# Reading a nanobody's grip on a CDGSH iron-sulfur domain protein

## The starting design and how it sits

The target is a putative CDGSH iron sulfur domain-containing protein from Deuterostomia, a family known for holding iron-sulfur clusters. The binder is a nanobody of 119 residues, numbered sequentially along the chain.

Target sequence: MKICGSGKVNHKIDKHEAKVVTKIDIEDLGDVTAFCRCWQSAKFPLCDGTHNKHNKDCGDNVGPLLMNRRTDTS

Starting design: QVQLQESGGGLVQAGGSLRLSCAASGTSSHILSDGWYRQAPGKQREWVAGIYSHGGTDYADFVKGRFTISRDNAKNTVFLQMNSLKPEDTAVYYCNRESYDRGYYYDPWGKGTQVTVSS

Predicted structure:
């Protein structure tokens, strides 16, 4: 497919920027958050499940990055 | 945890239509997506369509506009409307829900429902 084999990782996120840098304060996260690792989520940097189409199109095995907040402080 | 049950499969002539249902029960904390997959004899299970947490949808290229995924949140049910069916669509169809909680990732499968398209 035209995404696969282009040599690029990022096909659509903030292409007008010289380098995509996403900043998140840890305090703004909930108890568990799923982050995008396919660069195609409509909710980037959060995962929305789009990696499933990416995996089908490209024969890949991408899934989200899960980030947990410790719960023993509640 | 989520349990999934597919229904709506059967035998249909080429060019016909079927509507698959996937009833979900149990508790999911954070749903990423619901999806349909299929597996023909001697082939690997392949993704067919997905509906995401925000309501967006995507389809495998072979669908070519023939299938539509939808979700009824009130009934906790996901559908796959399959039109213009072809013999190569013959497979067991599975639904799948991706979810996560506290660092655990879950993607359980249903038992599957057979779709057979005769020429």
């Amino acid at each position: 497919m035209k995404i696969c084999g282009s040599g690029k990782v990022n096909h659509k996120i903030d292409k007008h920027e010289a380098k995509v840098v996403t900043k998140i304060d840890i305090e703004d996260l909930g108890d568990v958050t799923a982050f995008c690792r396919c660069w195609q989520s409509a909710k980037f940097p959060l995962c929305d499940g789009t990696h499933n189409k990416h995996n089908k199109d490209c024969g890949d095995n991408v899934g989200p990055l899960l980030m947990n907040r410790r719960t023993d402080t509640s | 945890q989520v349990q999934l049950q597919e229904s709506g499969g059967g035998l249909v002539q080429a060019g016909g239509s079927l509507r698959l249902s996937c009833a979900a029960s149990g508790t999911s904390s954070h749903i990423l997506s619901d999806g349909w997959y299929r597996q023909a004899p001697g082939k690997q299970r392949e993704w067919v369509a997905g509906i995401y947490s925000h309501g967006g949808t995507d389809y495998a290229d072979f669908v070519k506009g023939r299938f539509t995924i939808s979700r009824d949140n009130a009934k906790n049910t996901v559908f796959l409307q399959m039109n213009s069916l072809k013999p190569e669509d013959t497979a067991v169809y599975y639904c799948n829900r991706e979810s996560y909680d506290r660092g655990y990732y879950y993607d359980p499968w249903g038992k599957g429902t057979q779709v057979t398209v005769s020429s």

Every structure here is a computed model, and every change in binding is a prediction, not a measurement.

Three binder loops and a stretch of framework share the work. In CDR1, L32 rests against the target's C47, and S33 hydrogen-bonds to its N52. In CDR2, Y52 covers the target's D48, G49 and T50, H54 lies on K43 and D48, and the backbone of Y59 hydrogen-bonds to K53. In CDR3, E98 hydrogen-bonds to the target's H51 and N52, Y100 nestles among V32, T33, A34 and L66, and Y105 meets P64. From the framework, E46 and D61 form salt bridges with the target's K56 and K53, while W47 covers N52, K53 and K56.

Each variant is compared with the incumbent, the best design so far, and takes its place only if it is predicted to bind better.

## CDR3 against the strands and H51

Problem: I'm planning to introduce R102G and Y104W, both in CDR3. What happens to binding?

Solution: Binding is predicted to stay put, so the incumbent remains. R102 only grazes the target's V32, N68 and T71, and G102 still grazes the first two. Y104 and W104 alike brush L66. The neighboring G103 loses its backbone hydrogen bond to N68, yet the prediction hardly moves. Probably neither original side chain has much contact to lose.

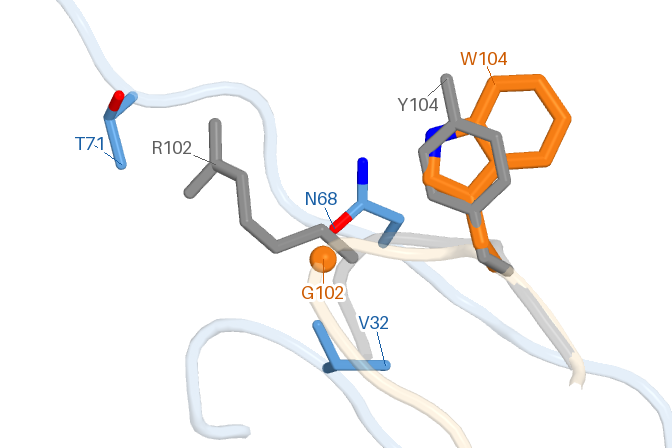
Close-up of R102G and Y104W near the target's V32, N68 and T71, with old side chains in gray, new ones in orange and the target's residues in blue. These views use one predicted model apiece and draw its polar contacts as dashes; some don't hold up in repeat predictions, and the text doesn't count them.

Problem: True or false: E98D with D107N, again in CDR3, would cost the binder some of its binding to the target.

Solution: True; a large loss is predicted, and the incumbent stays. E98 hydrogen-bonds to the target's H51 and N52, whereas D107 has no steady contact. The model finds no reliable placement for the variant, so its new contacts can't be read. Aspartate keeps the negative charge but is shorter, so it may not reach as well. D107N could also contribute.

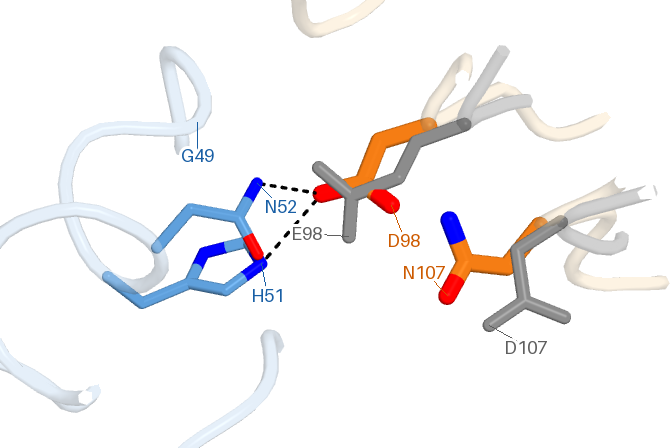
Close-up of E98D and D107N near the target's G49, H51 and N52.

## CDR2 across D48, G49, T50 and K53

Problem: Would ordering H30I in CDR1 and Y52K in CDR2 give me a better binder than I have now?

Solution: No, a worse binder is predicted, and the incumbent holds its place. H30 makes no steady contact, but Y52 covers the target's D48, G49 and T50. The variant's own pose is too uncertain to show what replaces that. A likely reason is that lysine gives up tyrosine's broad, largely nonpolar surface for a thin, charged chain, even with an acidic D48 nearby.

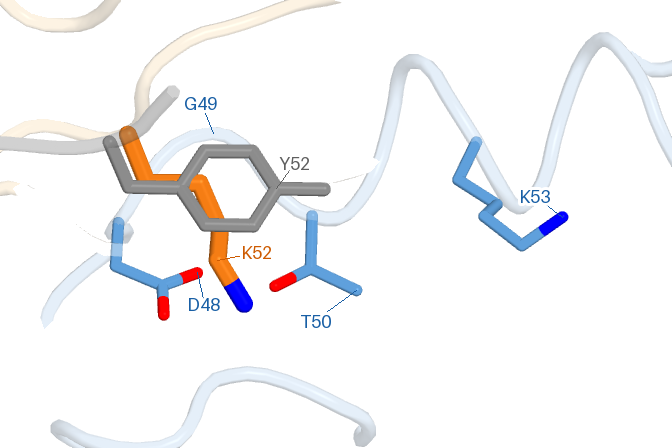
Close-up of Y52K near the target's D48, G49, T50 and K53.

Problem: Does the pair D58Q, in CDR2, and D101G, in CDR3, help or hurt?

Solution: It helps, according to the prediction, and this variant becomes the incumbent. D58 lies on the target's K53; Q58 covers both K53 and T50. D101 grazes V32, and G101 grazes V32 and N68. Nearby, the side chain of Y52 gains a hydrogen bond to the backbone of G49. Glutamine's extra length plausibly explains the wider cover, but the two replacements are not separated.

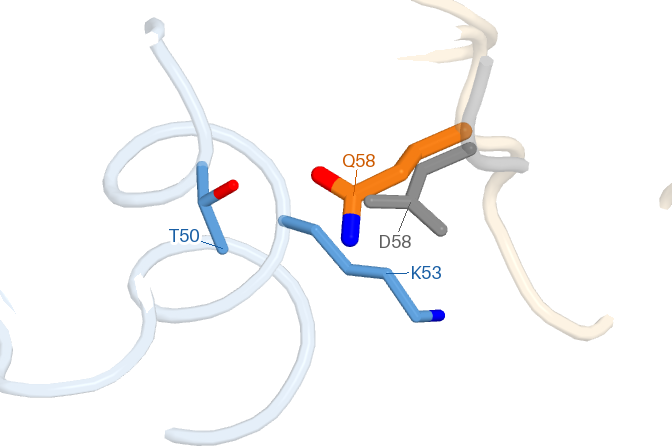
Close-up of D58Q near the target's T50 and K53.

## CDR1 at C47, with CDR3 alongside

Problem: Would the variant with L32F, in CDR1, and Y104W, in CDR3, bind the target better or worse than the incumbent?

Solution: Much worse, by prediction, so the incumbent stays. L32 rests on the target's C47, while Y104 only brushes L66. No trustworthy pose emerges for the variant. Y104W also appears in the R102G variant, which is predicted to hold level, so suspicion leans toward L32F. Phenylalanine is bulkier than leucine and may not fit the same space.

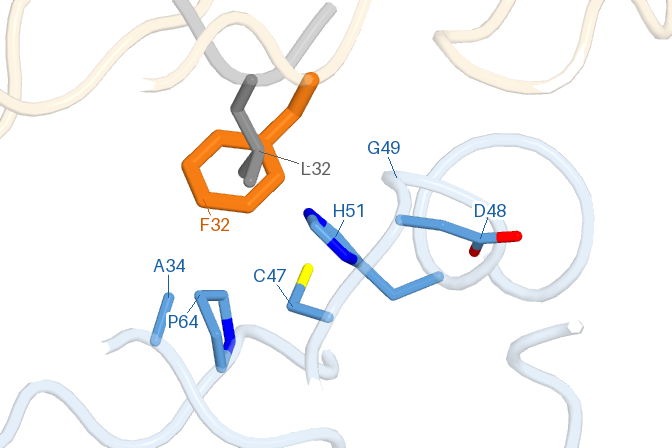
Close-up of L32F near the target's A34, C47, D48, G49, H51 and P64.

Problem: Judge the variant with L32R, in CDR1, and Y105K, in CDR3: does binding to the target drop?

Solution: Yes, it is predicted to drop sharply, and the incumbent is kept. L32 sits on the target's C47, and Y105 now lies against L66. Both replacements put a positive charge where a largely nonpolar side chain has been, which probably suits neither spot. With the variant's placement unresolved, the damage can't be divided between them.

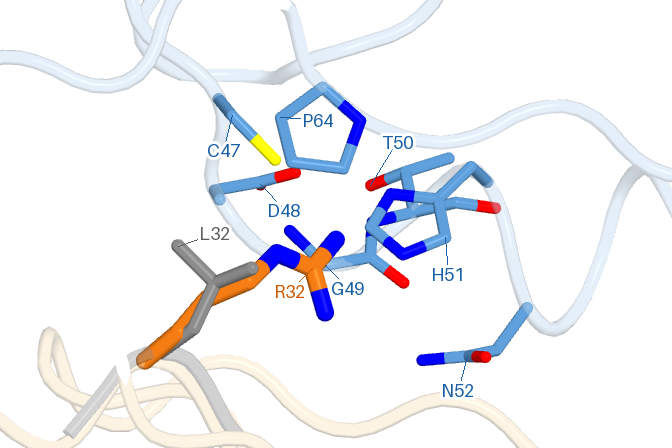
Close-up of L32R, laid onto the earlier design's pose, near the target's C47, D48, G49, T50, H51, N52 and P64.

## CDR3 along D31, V32, L66 and N68

Problem: I'm planning to introduce R102Y and Y105W, both in CDR3. What happens to binding?

Solution: Binding is predicted to increase, and the variant becomes the incumbent. R102 merely grazes the target's V32 and N68, but Y102 settles on D31 and N68. Y105 covers L66; W105 covers both L66 and P64. In exchange, Y52 gives up its contact with T50. The added aromatic surface is a reasonable explanation, though the two replacements arrive together.

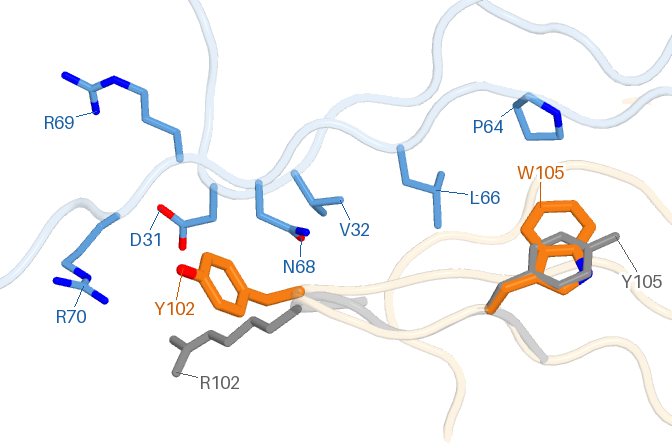
Close-up of R102Y and Y105W near the target's D31, V32, P64, L66, N68, R69 and R70.

Problem: True or false: Y102R with D107N, both in CDR3, would cost the binder some of its binding to the target.

Solution: True; the predicted loss is large, and the incumbent survives. Y102 lies on the target's D31 and N68, while D107 has no steady contact. Arginine could in principle attract D31, but the variant has no dependable pose in which to see it. Losing the tyrosine's aromatic surface may matter. D107N, present in an earlier heavy loss too, remains a second suspect that the contacts don't explain.

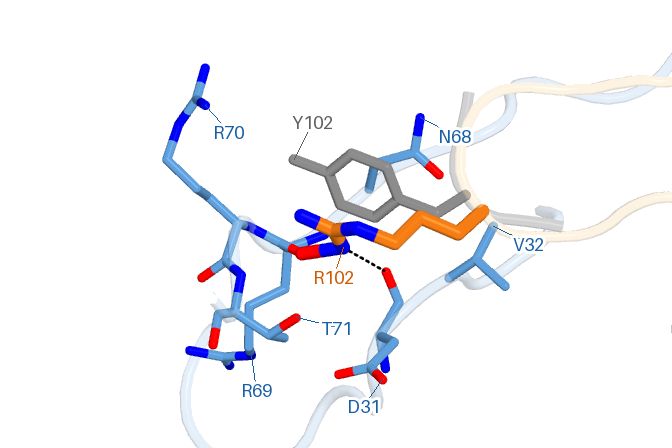
Close-up of Y102R near the target's D31, V32, N68, R69, R70 and T71.

Problem: Would ordering Y100N and Y102F, neighbors in CDR3, give me a better binder than I have now?

Solution: No, a much worse binder is predicted, so the incumbent stands. Y100 lies among the target's V32, A34 and L66, and Y102 rests on D31 and N68. Y102F keeps an aromatic ring, but Y100N puts a small polar group beside nonpolar neighbors, which is the likelier problem. The model can't place the variant securely, so this remains an inference.

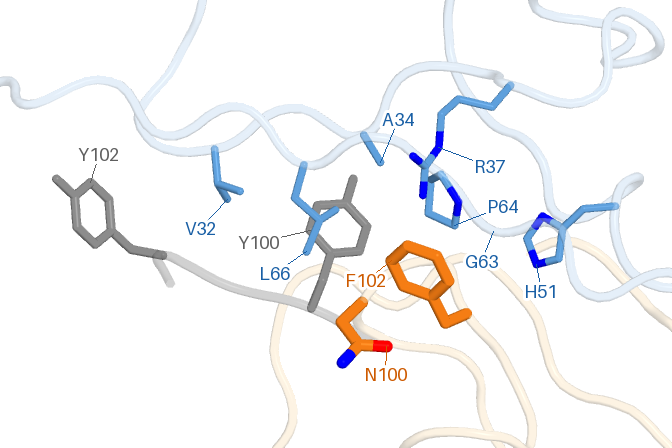
Close-up of Y102F and Y100N, laid onto the earlier design's pose, near the target's V32, A34, R37, H51, G63, P64 and L66.

## CDR2 from K53 back to D48

Problem: Does the pair Y59K, in CDR2, and Y104S, in CDR3, help or hurt?

Solution: It hurts badly, by prediction, and the incumbent is unchanged. Y59 uses its backbone to hydrogen-bond to the target's K53, and Y104 brushes L66. Lysine at 59 would bring a positive charge toward another positive charge, a plausible handicap. The variant's pose is unsettled, and the share due to Y104S is unknown.

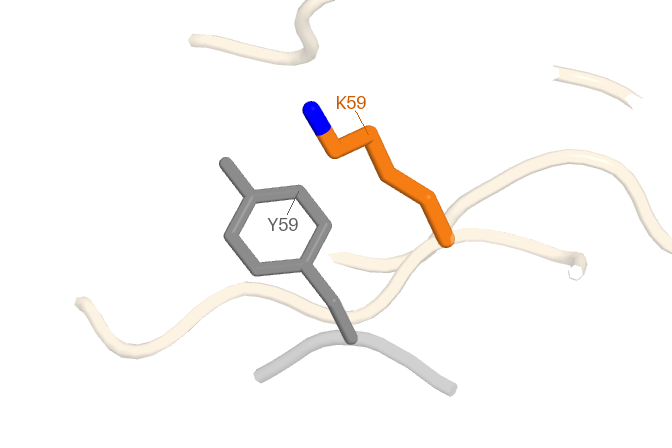
Close-up of Y59K, where no target residue is close enough to be drawn.

Problem: Would the variant with Y52N, in CDR2, and G101S, in CDR3, bind the target better or worse than the incumbent?

Solution: Worse, the prediction says, and the incumbent stays. Y52 covers the target's D48 and G49 and hydrogen-bonds to the backbone of G49. N52 hydrogen-bonds to D48 but no longer covers G49. S101 grazes V32 and N68 just as G101 does. Elsewhere, S33 and S53 gain hydrogen bonds to N52 and K43, Y100 reaches T33, and H54 loses its hydrogen bond to D48. Asparagine's smaller, more polar side chain probably covers too little.

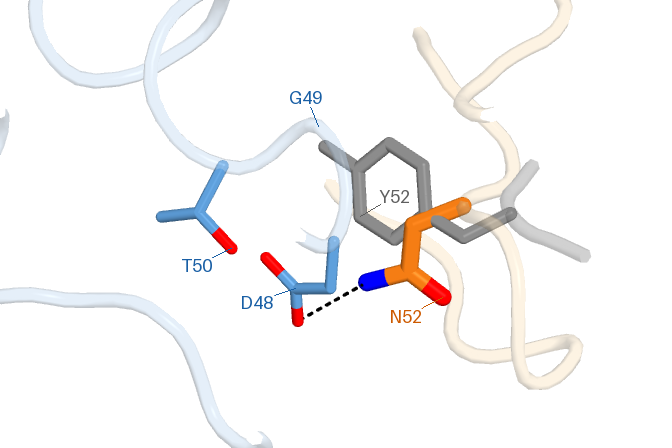
Close-up of Y52N near the target's D48, G49 and T50.

Problem: Judge the variant with H30R, in CDR1, and Y52L, in CDR2: does binding to the target drop?

Solution: No, it is predicted to climb, and the variant becomes the incumbent. H30 grazes the target's V32; R30 lies against V32 and forms a salt bridge with D31. L52 keeps the cover on D48 and G49 but loses tyrosine's hydrogen bond. Next door, S53 gains contact with D48, including a hydrogen bond between backbones. The new pairing of opposite charges likely helps, but Y52L may share the credit.

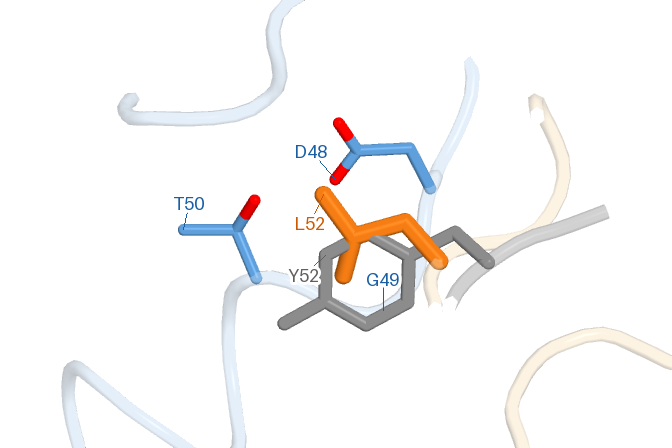
Close-up of Y52L near the target's D48, G49 and T50.

Problem: I'm planning to introduce L52A and Y59Q, both in CDR2. What happens to binding?

Solution: Binding is predicted to decrease, so the incumbent remains. L52 covers the target's D48 and G49; A52 touches only D48. S53 loses its contacts with D48, and so does H54 its hydrogen bond there. Q59 keeps the backbone hydrogen bond to K53. Alanine is probably too small to fill leucine's place, though Y59Q isn't cleared.

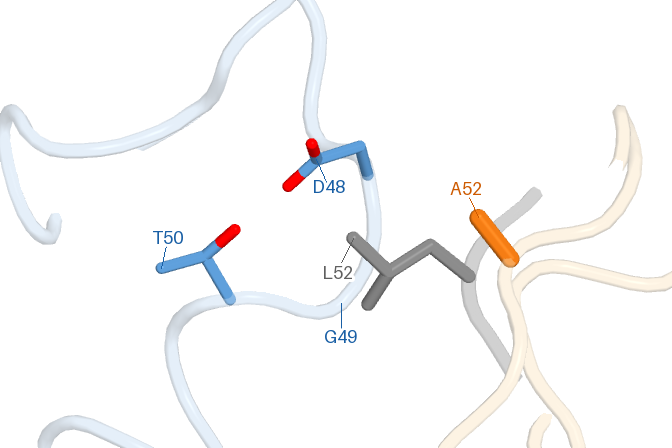
Close-up of L52A near the target's D48, G49 and T50.

Problem: True or false: L52H with Y59E, both in CDR2, would cost the binder some of its binding to the target.

Solution: True, a loss is predicted, and the incumbent stays. H52 still covers the target's D48 and G49, and its side chain even hydrogen-bonds to the backbone of D48. E59 retains the backbone hydrogen bond to K53. What disappears is nearby: S53's contacts with D48 and H54's hydrogen bond to it. Histidine is more polar than leucine, which may suit this spot less, but the contacts don't settle which replacement is responsible.

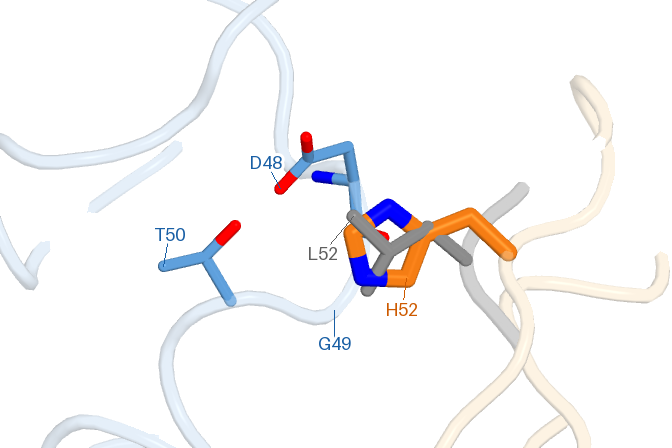
Close-up of L52H near the target's D48, G49 and T50.

## E98 and its CDR1 neighbors

Problem: Would ordering S33D, in CDR1, and E98H, in CDR3, give me a better binder than I have now?

Solution: No, a far worse binder is predicted, and the incumbent is retained. S33 now only grazes the target's G49 and N52, while E98 hydrogen-bonds to H51 and N52. E98H removes the acid that serves this spot, a likely cause of trouble. S33D adds an acid next door, but with no reliable pose, nothing shows whether it harms or compensates.

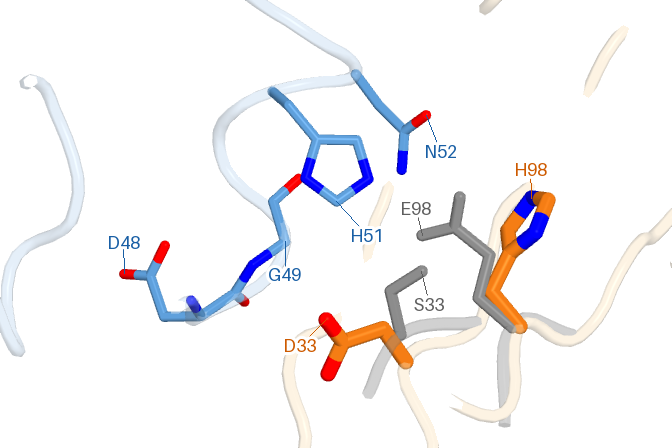
Close-up of E98H and S33D, laid onto the earlier design's pose, near the target's D48, G49, H51 and N52.

Problem: Does the pair L32M, in CDR1, and E98D, in CDR3, help or hurt?

Solution: It hurts severely, by prediction, so the incumbent stays. L32 rests on the target's C47 and D48, and E98 hydrogen-bonds to H51 and N52. Both replacements are mild on paper: methionine is also nonpolar, and aspartate is also acidic. The shorter acid again offers a plausible reason, but the variant's pose is unclear and L32M can't be excluded.

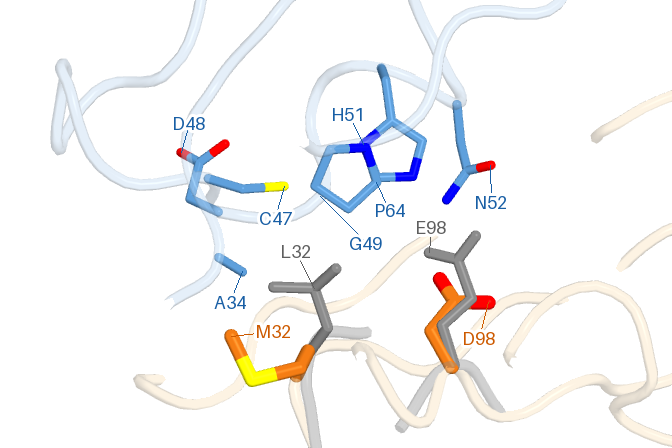
Close-up of L32M and E98D, laid onto the earlier design's pose, near the target's A34, C47, D48, G49, H51, N52 and P64.

## The best design and what this target wants

The overall best is the incumbent created by H30R and Y52L, which also carries D58Q, D101G, R102Y and Y105W. It is predicted to bind far better than the starting design, with moderate confidence in its modeled interface.

Final design: QVQLQESGGGLVQAGGSLRLSCAASGTSSRILSDGWYRQAPGKQREWVAGILSHGGTQYADFVKGRFTISRDNAKNTVFLQMNSLKPEDTAVYYCNRESYGYGYWYDPWGKGTQVTVSS

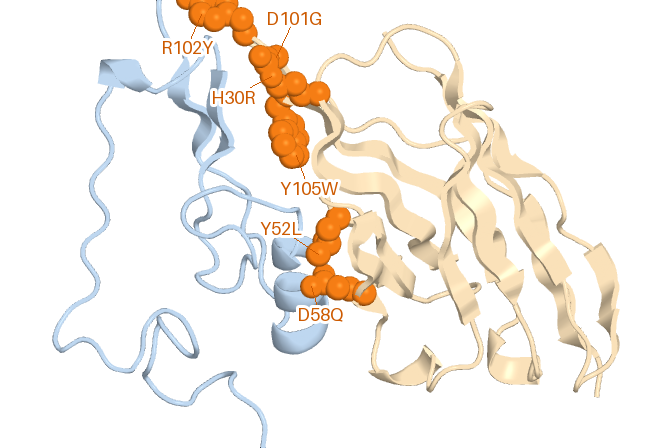
The whole final complex, with the target in pale blue, the binder in pale orange and the side chains that differ from the start as orange spheres.

What do the predictions favor? At the center, keep L32 against the target's C47 and D48, and E98 beside H51 and N52. Every variant that alters either is predicted to lose heavily, even with similar side chains, although each carries a second replacement.

Along CDR3, favor aromatic side chains: Y100 against V32, A34 and L66, Y102 by N68, and W105 over P64 and L66. Avoid small polar or positively charged replacements there, while remembering that none is tested alone. Position 104 seems tolerant of tryptophan in one pairing. Leave D107 alone: both variants with D107N fall far, for reasons the contacts don't show.

In CDR2, position 52 favors a sizable, largely nonpolar side chain over D48 and G49. Leucine appears in the best design and tyrosine serves before it, while lysine, asparagine, alanine and histidine all come in losing pairs. Q58 suits T50 and K53. Keep Y59, since its three replacements all sit in losing variants, even where the backbone hydrogen bond to K53 survives.

At the edge, a positive side chain at position 30 suits the target's acidic D31. The framework contacts with K53 and K56, including the acids E46 and D61, are never varied, so keeping them is the cautious choice. The broader lesson is that one more hydrogen bond doesn't guarantee a better prediction: N52 and H52 both gain one, and both variants are still predicted to bind worse.